The target is a putative ModE-family transcriptional regulator from Desulfovibrionaceae.

Target sequence: MDQLAPRMRVKIWLEEDENMIFGPGCAMLLREIERCGSLAGAVKGLKMSYRAAWGHIKKVEDNLGVNLVEKQGGNKSGYSLSEQGQTLLEAYEAWYTAVEETSLKLAQQYFPWPVKR

Starting minibinder sequence: DEEYLKELIKEQLKFYAEQKEKIDDDDMGEEDREVIEEDDATYEKVKKYFKENGLSDVEKNPDIQKFLRFFYFFYYFN

Predicted structure:
Amino acid sequence: MDQLAPRMRVKIWLEEDENMIFGPGCAMLLREIERCGSLAGAVKGLKMSYRAAWGHIKKVEDNLGVNLVEKQGGNKSGYSLSEQGQTLLEAYEAWYTAVEETSLKLAQQYFPWPVKR
Amino acid sequence: DEEYLKELIKEQLKFYAEQKEKIDDDDMGEEDREVIEEDDATYEKVKKYFKENGLSDVEKNPDIQKFLRFFYFFYYFN
Repeated sequence: MDQLAPRMRVKIWLEEDENMIFGPGCAMLLREIERCGSLAGAVKGLKMSYRAAWGHIKKVEDNLGVNLVEKQGGNKSGYSLSEQGQTLLEAYEAWYTAVEETSLKLAQQYFPWPVKR
Repeated sequence: DEEYLKELIKEQLKFYAEQKEKIDDDDMGEEDREVIEEDDATYEKVKKYFKENGLSDVEKNPDIQKFLRFFYFFYYFN
């Protein structure tokens, strides 16, 4: 019996001309924005720099030509996840889930260890 | 080790300064500006500390530890 029970990890992203477009950092940030309802809440929860998060989001938006976040009006005038942001986040998460499940099955087929998540 | 952290802090200070030039605080909401002001204060403390002290006890300085956390998701997760 093998003593190893290794854990599989995958990291996937989209890029164009060697520029990162959408990856796990962006997805994590957008998911937290959705959970908190605002970019300010998200960066506090993730303990990130607001400016770094903003800059990353704006770079991705510029590369894609769509808004991932949108400014809220009224008393709560921060940034929240746009409809396009939600759609792309869900697409990335579905893609990640499918890749992870398939990759796990392949790792269990090709390696002699009980590979786990 | 200590040299790696010093170079990382230098790069993060430069990157943070570049980001400050890109964001117009007037476009942000009140909660956003409050977070930005707190982050900027941390940046200024780290910048001053690094200029005056160099390498001493960076792992134990809470302002440096907070500042290093600002960017760690982008180094690990893209």

Every structure and binding outcome here is a computational prediction, and none comes from an experiment.

## Round 1: F71V, Y76F

Q: In the binder's third helix, Phe71 rests on target Ala52, and Tyr76 has a backbone hydrogen bond with target Lys11. Do F71V and Y76F compromise recognition?

A: Yes, predicted recognition suffers, so the starting design stays. Neither new residue keeps a steady contact, and valine may be too short to reach Ala52.

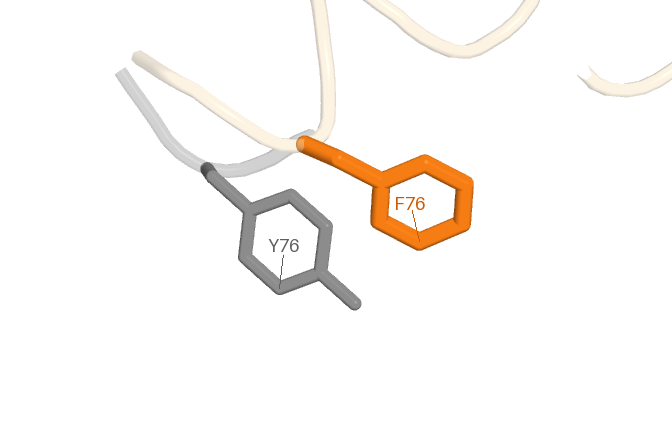
Y76F, with the old side chain gray and the new orange; target residues, blue in close-ups, are too distant to appear here. Only one of the repeated predictions is pictured each time, with dashes for its possible hydrogen bonds; the description keeps to bonds found in a majority of the models.

## Round 2: D39E, N78F

Q: Binder Asp39, in helix 2, hydrogen-bonds to target Tyr50's backbone, while the terminal Asn78 grazes target Lys11, Met20 and His56. With D39E and N78F, does the binder hold on differently?

A: Yes, it is predicted to hold on better, and both mutations carry forward. Glu39 keeps that bond, adds one to target Ser49 and nestles against both residues. Phe78 covers target Gly25, Cys26 and His56. Longer reach and more buried surface may both help.

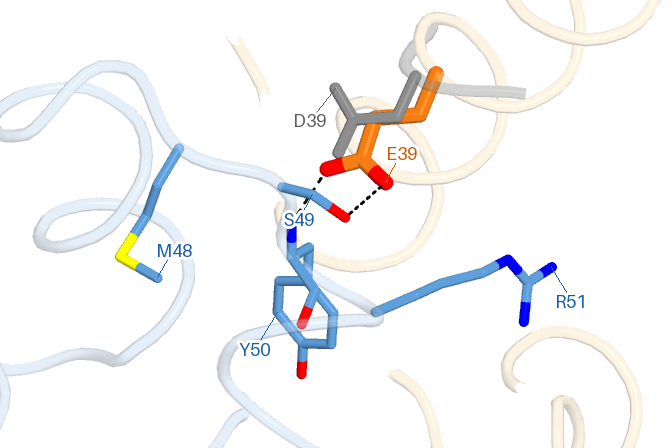
D39E beside target Met48, Ser49, Tyr50 and Arg51.

## Round 3: M28F, F71L, F78Y

Q: The binder's loop residue Met28 touches target Tyr50 and Tyr79, its Phe71 meets target Ala52, and its Phe78 covers the patch just gained. Is binding preserved with M28F, F71L and F78Y?

A: No, predicted binding falls below the best design so far. Phe28 adds target Trp54, but Leu71 only skims the surface and Tyr78 keeps just target His56. Those losses may outweigh the gain.

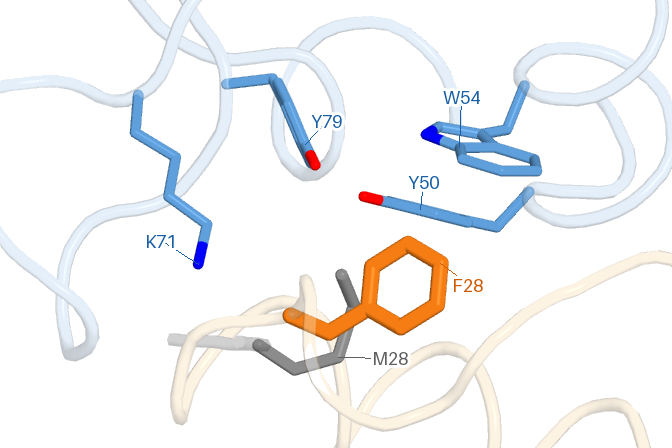
M28F among target Tyr50, Trp54, Lys71 and Tyr79.

## Round 4: E39D, F73I

Q: Binder Glu39 bonds to target Ser49 and Tyr50, and Phe73 in helix 3 lies against target Gly25, Met28, Leu46 and Met48. Do E39D and F73I compromise recognition?

A: Yes, modelled recognition weakens, and neither is kept. Asp39 loses the Ser49 hydrogen bond, and Ile73 reaches only the methionines. Both positions seem to benefit from a longer side chain.

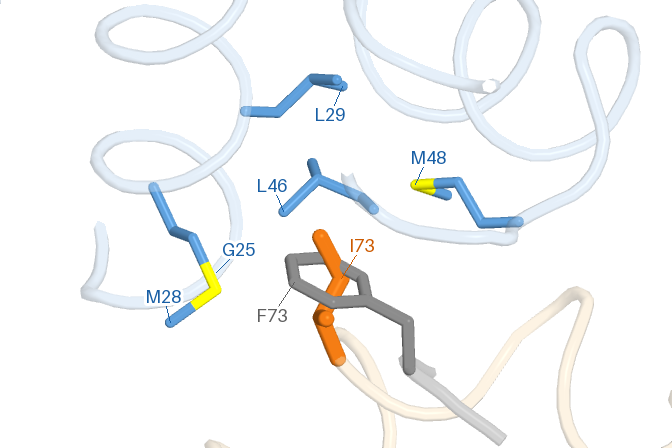
F73I with target Gly25, Met28, Leu29, Leu46 and Met48.

## Round 5: F15P, F74Y, F77L

Q: Binder Phe15, in helix 1, touches target Ala52. In helix 3, Phe74 meets target Met48, Ala52, Ala53 and His56, and Phe77 meets target Met28. Do F15P, F74Y and F77L change the binder's hold?

A: Yes, its predicted hold is far worse, and the variant is dropped. No reliable bound arrangement emerges, so there are no contacts to interpret. Proline may disrupt helix 1, though its effect isn't isolated.

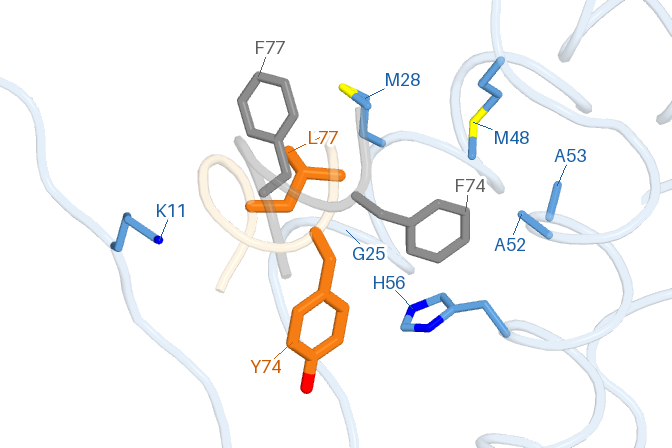
F74Y and F77L near target Met28, Met48, Ala52 and His56.

## Round 6: Y16R, F77R

Q: Binder Tyr16, in helix 1, leans on target Arg51, and binder Phe77 on target Met28. Is binding preserved with Y16R and F77R?

A: No, computed binding drops sharply, and both are discarded. Arg16 puts a positive charge beside Arg51, and Arg77 leaves the methionine. Repulsion and lost hydrophobic contact are plausible causes.

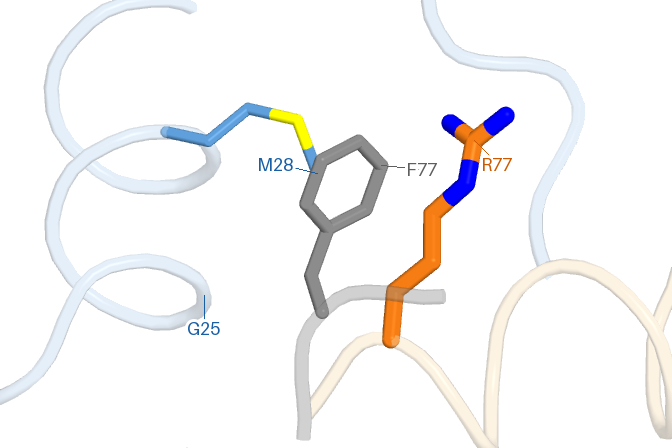
F77R beside target Gly25 and Met28.

## Round 7: K22P, F70H

Q: Binder Lys22, ending helix 1, brushes target Trp54. Phe70 in helix 3 sits on target Ser49, their backbones hydrogen-bonded. Do K22P and F70H compromise recognition?

A: Yes, predicted recognition declines, so neither stays. His70 retains the Ser49 contacts, but Pro22 has no steady partner, and binder Phe71 and Phe74 lose target Ala52 and His56, respectively. The binder may be sitting differently.

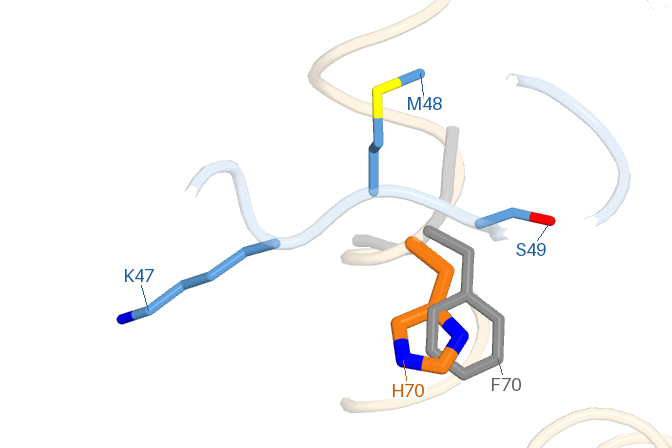
F70H alongside target Lys47, Met48 and Ser49.

## Round 8: I23Q, M28L, D57N

Q: In the binder's loops, Ile23 touches target Tyr50, Arg51 and Trp54, Met28 touches target Tyr50 and Tyr79, and Asp57 has no lasting contact. With I23Q, M28L and D57N, does the binder hold on differently?

A: Yes, its modelled hold improves, making this the best design so far. Gln23 hydrogen-bonds to Arg51 while staying against Trp54, and binder Asp27 gains a salt bridge to target Lys71. Leu28 makes only glancing contact and Asn57 nothing steady, so the new polar links may explain the gain.

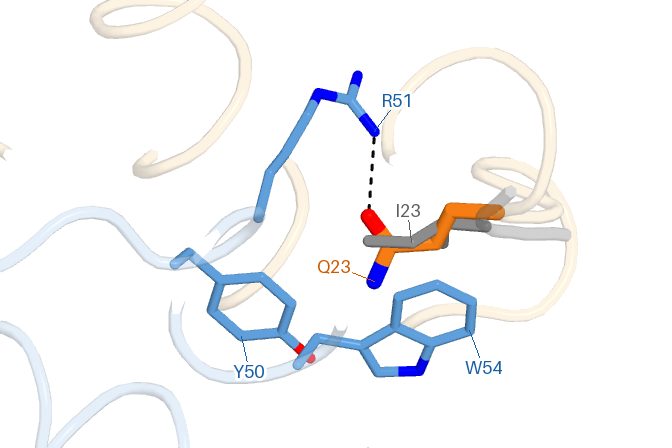
I23Q with target Tyr50, Arg51 and Trp54.

## Round 9: K20E, Y76F

Q: Binder Lys20, in helix 1, lies against target Arg51, and Tyr76 has its backbone bond with target Lys11. Is binding preserved with K20E and Y76F?

A: No, predicted binding is reduced, and the pair is dropped. Phe76 loses the bond. Glu20 still touches Arg51, but binder Asp25's salt bridge to that arginine disappears, perhaps because the acids compete.

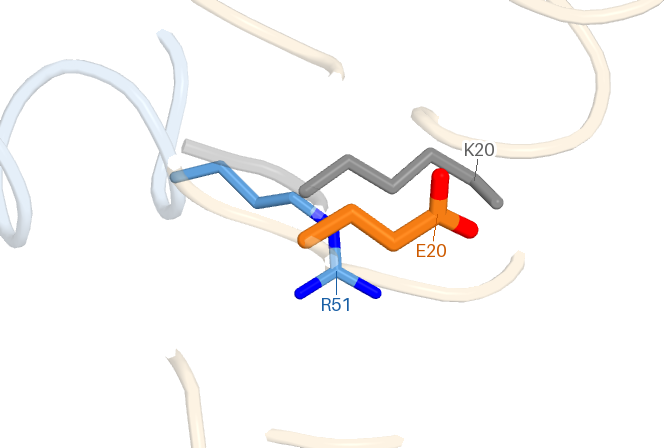
K20E next to target Arg51.

## Round 10: K20E, F77Y

Q: Binder Lys20 again starts against target Arg51, while Phe77 touches target Met28 and shares a backbone hydrogen bond with target Gly25. Do K20E and F77Y compromise recognition?

A: Yes, computed recognition is poorer, and the variant is set aside. Tyr77 keeps Met28 but loses the Gly25 bond. Glu20 stays on Arg51 and the Asp25 bridge vanishes again, casting suspicion on K20E.

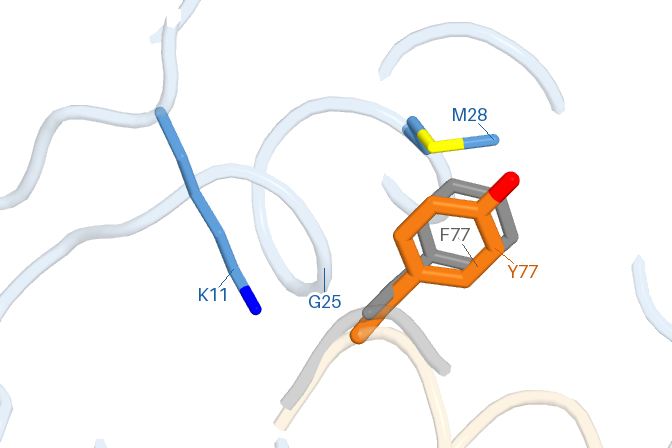
F77Y near target Lys11, Gly25 and Met28.

## Round 11: F15H, D26E

Q: Binder Phe15 now rests on target Ala52 and His56, and loop residue Asp26 has a backbone hydrogen bond with target Lys76. Do F15H and D26E change the binder's hold?

A: Yes, the predicted hold loosens, and neither is kept. Both positions lose steady contact. Histidine may be too polar for this patch, and glutamate may fit the loop less well.

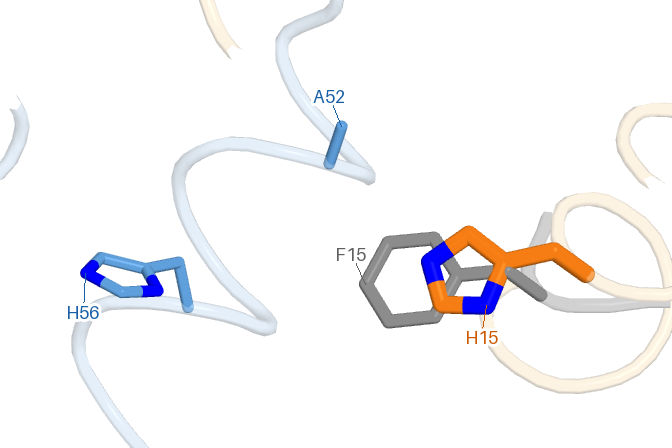
F15H beside target Ala52 and His56.

## Round 12: D32E, F74M, F77M

Q: Binder Asp32, in helix 2, hydrogen-bonds to target Tyr50. Phe74 covers target Met48, Ala52, Ala53 and His56, and Phe77 meets target Gly25 and Met28. Is binding preserved with D32E, F74M and F77M?

A: No, modelled binding is reduced, so the best design so far stands. Glu32 adds a salt bridge to target Lys71 and Met77 adds target Pro24, but Met74 loses the alanines. Flexible methionines may be poor substitutes for rigid rings.

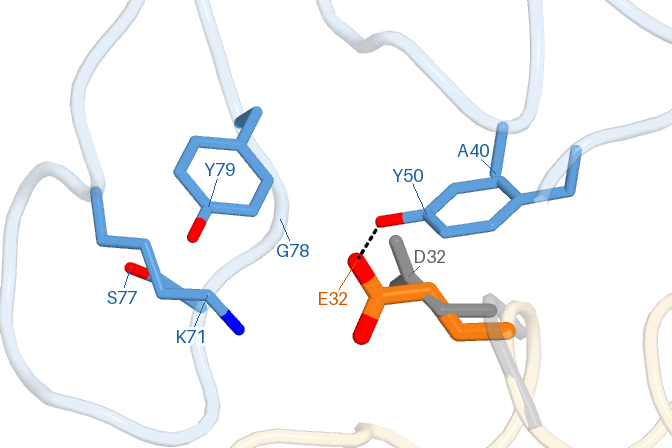
D32E among target Ala40, Tyr50, Lys71 and Tyr79.

## Round 13: I36W, Y76W

Q: Binder Ile36, in helix 2, sits against target Tyr50 and Arg51, and Tyr76 bonds with target Lys11. Do I36W and Y76W compromise recognition?

A: Yes, predicted recognition suffers badly, and both are rejected. The tryptophans keep those contacts, yet binder Asp25 loses its Arg51 bridge, and binder Gln19 and Lys22 leave target Gly55 and Trp54. Bulk at position 36 may displace its neighbours.

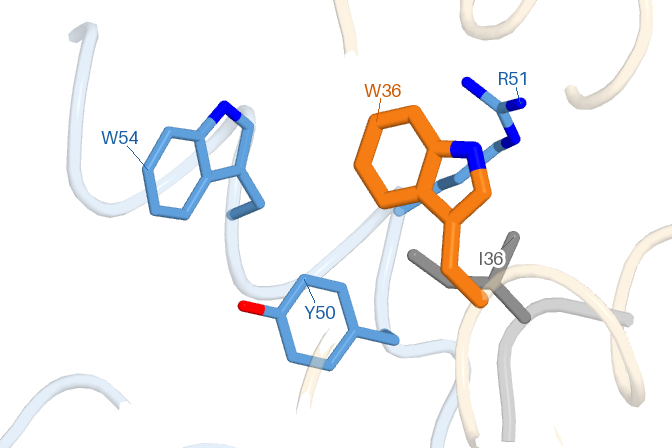
I36W with target Tyr50, Arg51 and Trp54.

## Round 14: V35P, F74I, F77E

Q: Binder Val35, in helix 2, touches target Lys44, Phe74 covers the patch around target Ala52, and Phe77 meets target Gly25 and Met28. With V35P, F74I and F77E, does the binder hold on differently?

A: Yes, its computed hold is much weaker, and none carries forward. Pro35 loses contact, Ile74 keeps only target Met48 and Ala52, and Glu77 merely grazes target Lys11. Helix strain and a charge at a hydrophobic site could both contribute.

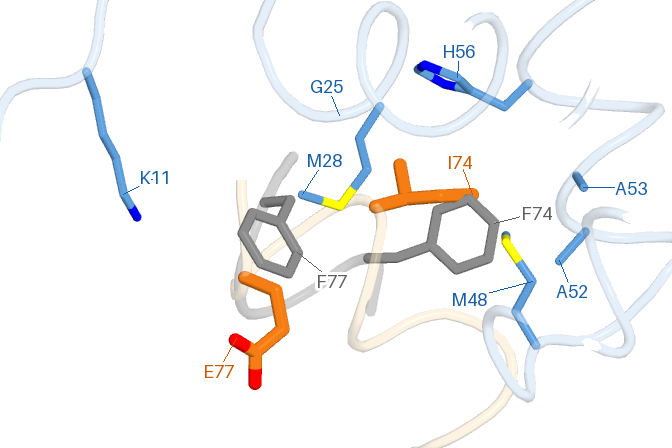
F74I and F77E near target Gly25, Met28, Met48, Ala52 and His56.

## Round 15: V35I, F77Y

Q: Binder Val35 still touches target Lys44, and Phe77 target Gly25 and Met28. Is binding preserved with V35I and F77Y?

A: Preserved and improved, by prediction, so both are kept. Ile35 also reaches target Ala40, and binder Gly29 gains a backbone hydrogen bond with target Ser77. Tyr77 retains the old contacts, including the Gly25 bond missing in round 10. Isoleucine's extra carbon may help, though neither mutation is tested alone.

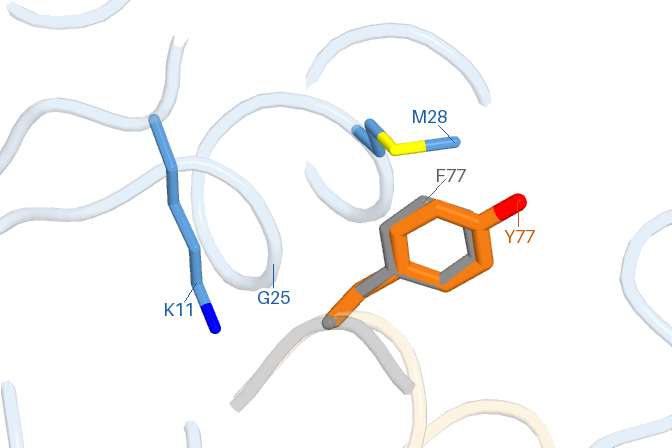
F77Y with target Lys11, Gly25 and Met28.

## Round 16: E31S, I36T, F78M

Q: Binder Glu31, in helix 2, touches target Ala40 and forms a salt bridge with target Lys44. Ile36 meets target Tyr50 and Arg51, and Phe78 target Gly25, Cys26 and His56. Do E31S, I36T and F78M compromise recognition?

A: Yes, predicted recognition is far poorer, and the variant is dropped. The binder finds no convincing placement, so contacts can't explain the result. Removing a charge and hydrophobic surface together may cost too much.

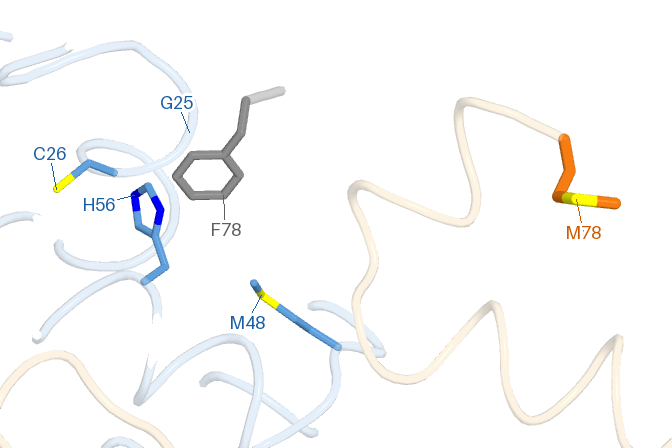
F78M laid onto the earlier design's pose, near target Gly25, Cys26, Met48 and His56.

## Round 17: Q23I, Y77F, F78N

Q: Binder Gln23 bonds to target Arg51, Tyr77 bonds through its backbone to target Gly25, and Phe78 covers target Gly25, Cys26 and His56. Do the reversions Q23I, Y77F and F78N change the binder's hold?

A: Yes, the modelled hold weakens greatly, and none is kept. Ile23 and Phe77 still touch the target but lack those bonds, Asn78 only hydrogen-bonds to His56, and binder Asp25 loses its salt bridge. The losses probably add up.

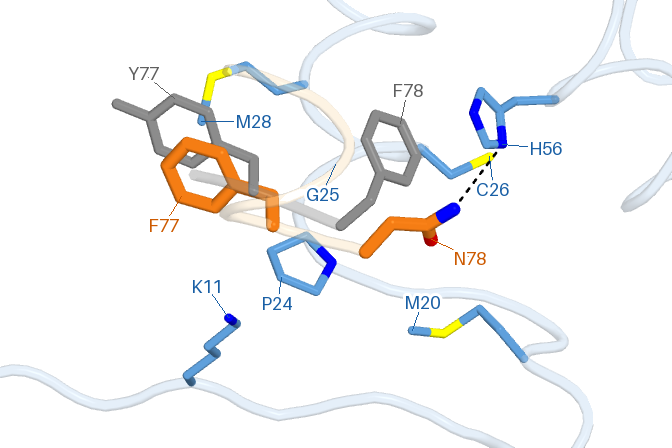
Y77F and F78N among target Gly25, Cys26, Met28 and His56.

## What the predictions favor

The best design overall comes from round 15 and is predicted to bind far better than the start. It carries I23Q, M28L, V35I, D39E, D57N, F77Y and N78F.

Final sequence: DEEYLKELIKEQLKFYAEQKEKQDDDDLGEEDREIIEEEDATYEKVKKYFKENGLSNVEKNPDIQKFLRFFYFFYYYF

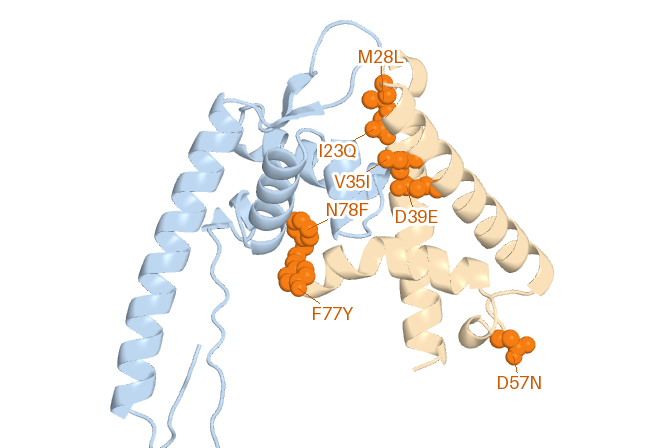
The final complex, with the target pale blue, the binder pale orange and side chains that differ from the start as orange spheres.

The interface centres on target Ser49, Tyr50 and Arg51. Here the predictions favor hydrogen-bonding side chains on the binder (Gln23, Asp32 and the long Glu39), acids that pair with the arginine (Asp25 and Asp40), and a medium-sized hydrophobic residue at 36. Nearby, binder Asp27 and Glu31 pair with target Lys71 and Lys44, and Ile35 reaches target Ala40.

Along the target surface formed by Gly25, Met28, Met48, Ala52 and His56, they favor aromatic rings: phenylalanine at binder positions 15, 71, 73, 74 and 78, and tyrosine or phenylalanine at 77. Support for Phe74 comes from earlier rounds, as it is not among the final design's steady contacts.

Since the mutations come in groups, individual effects remain inferences. Still, the predictions argue against helix prolines, smaller or charged replacements for those rings, tryptophan at 36, arginine at 16 and glutamate at 20.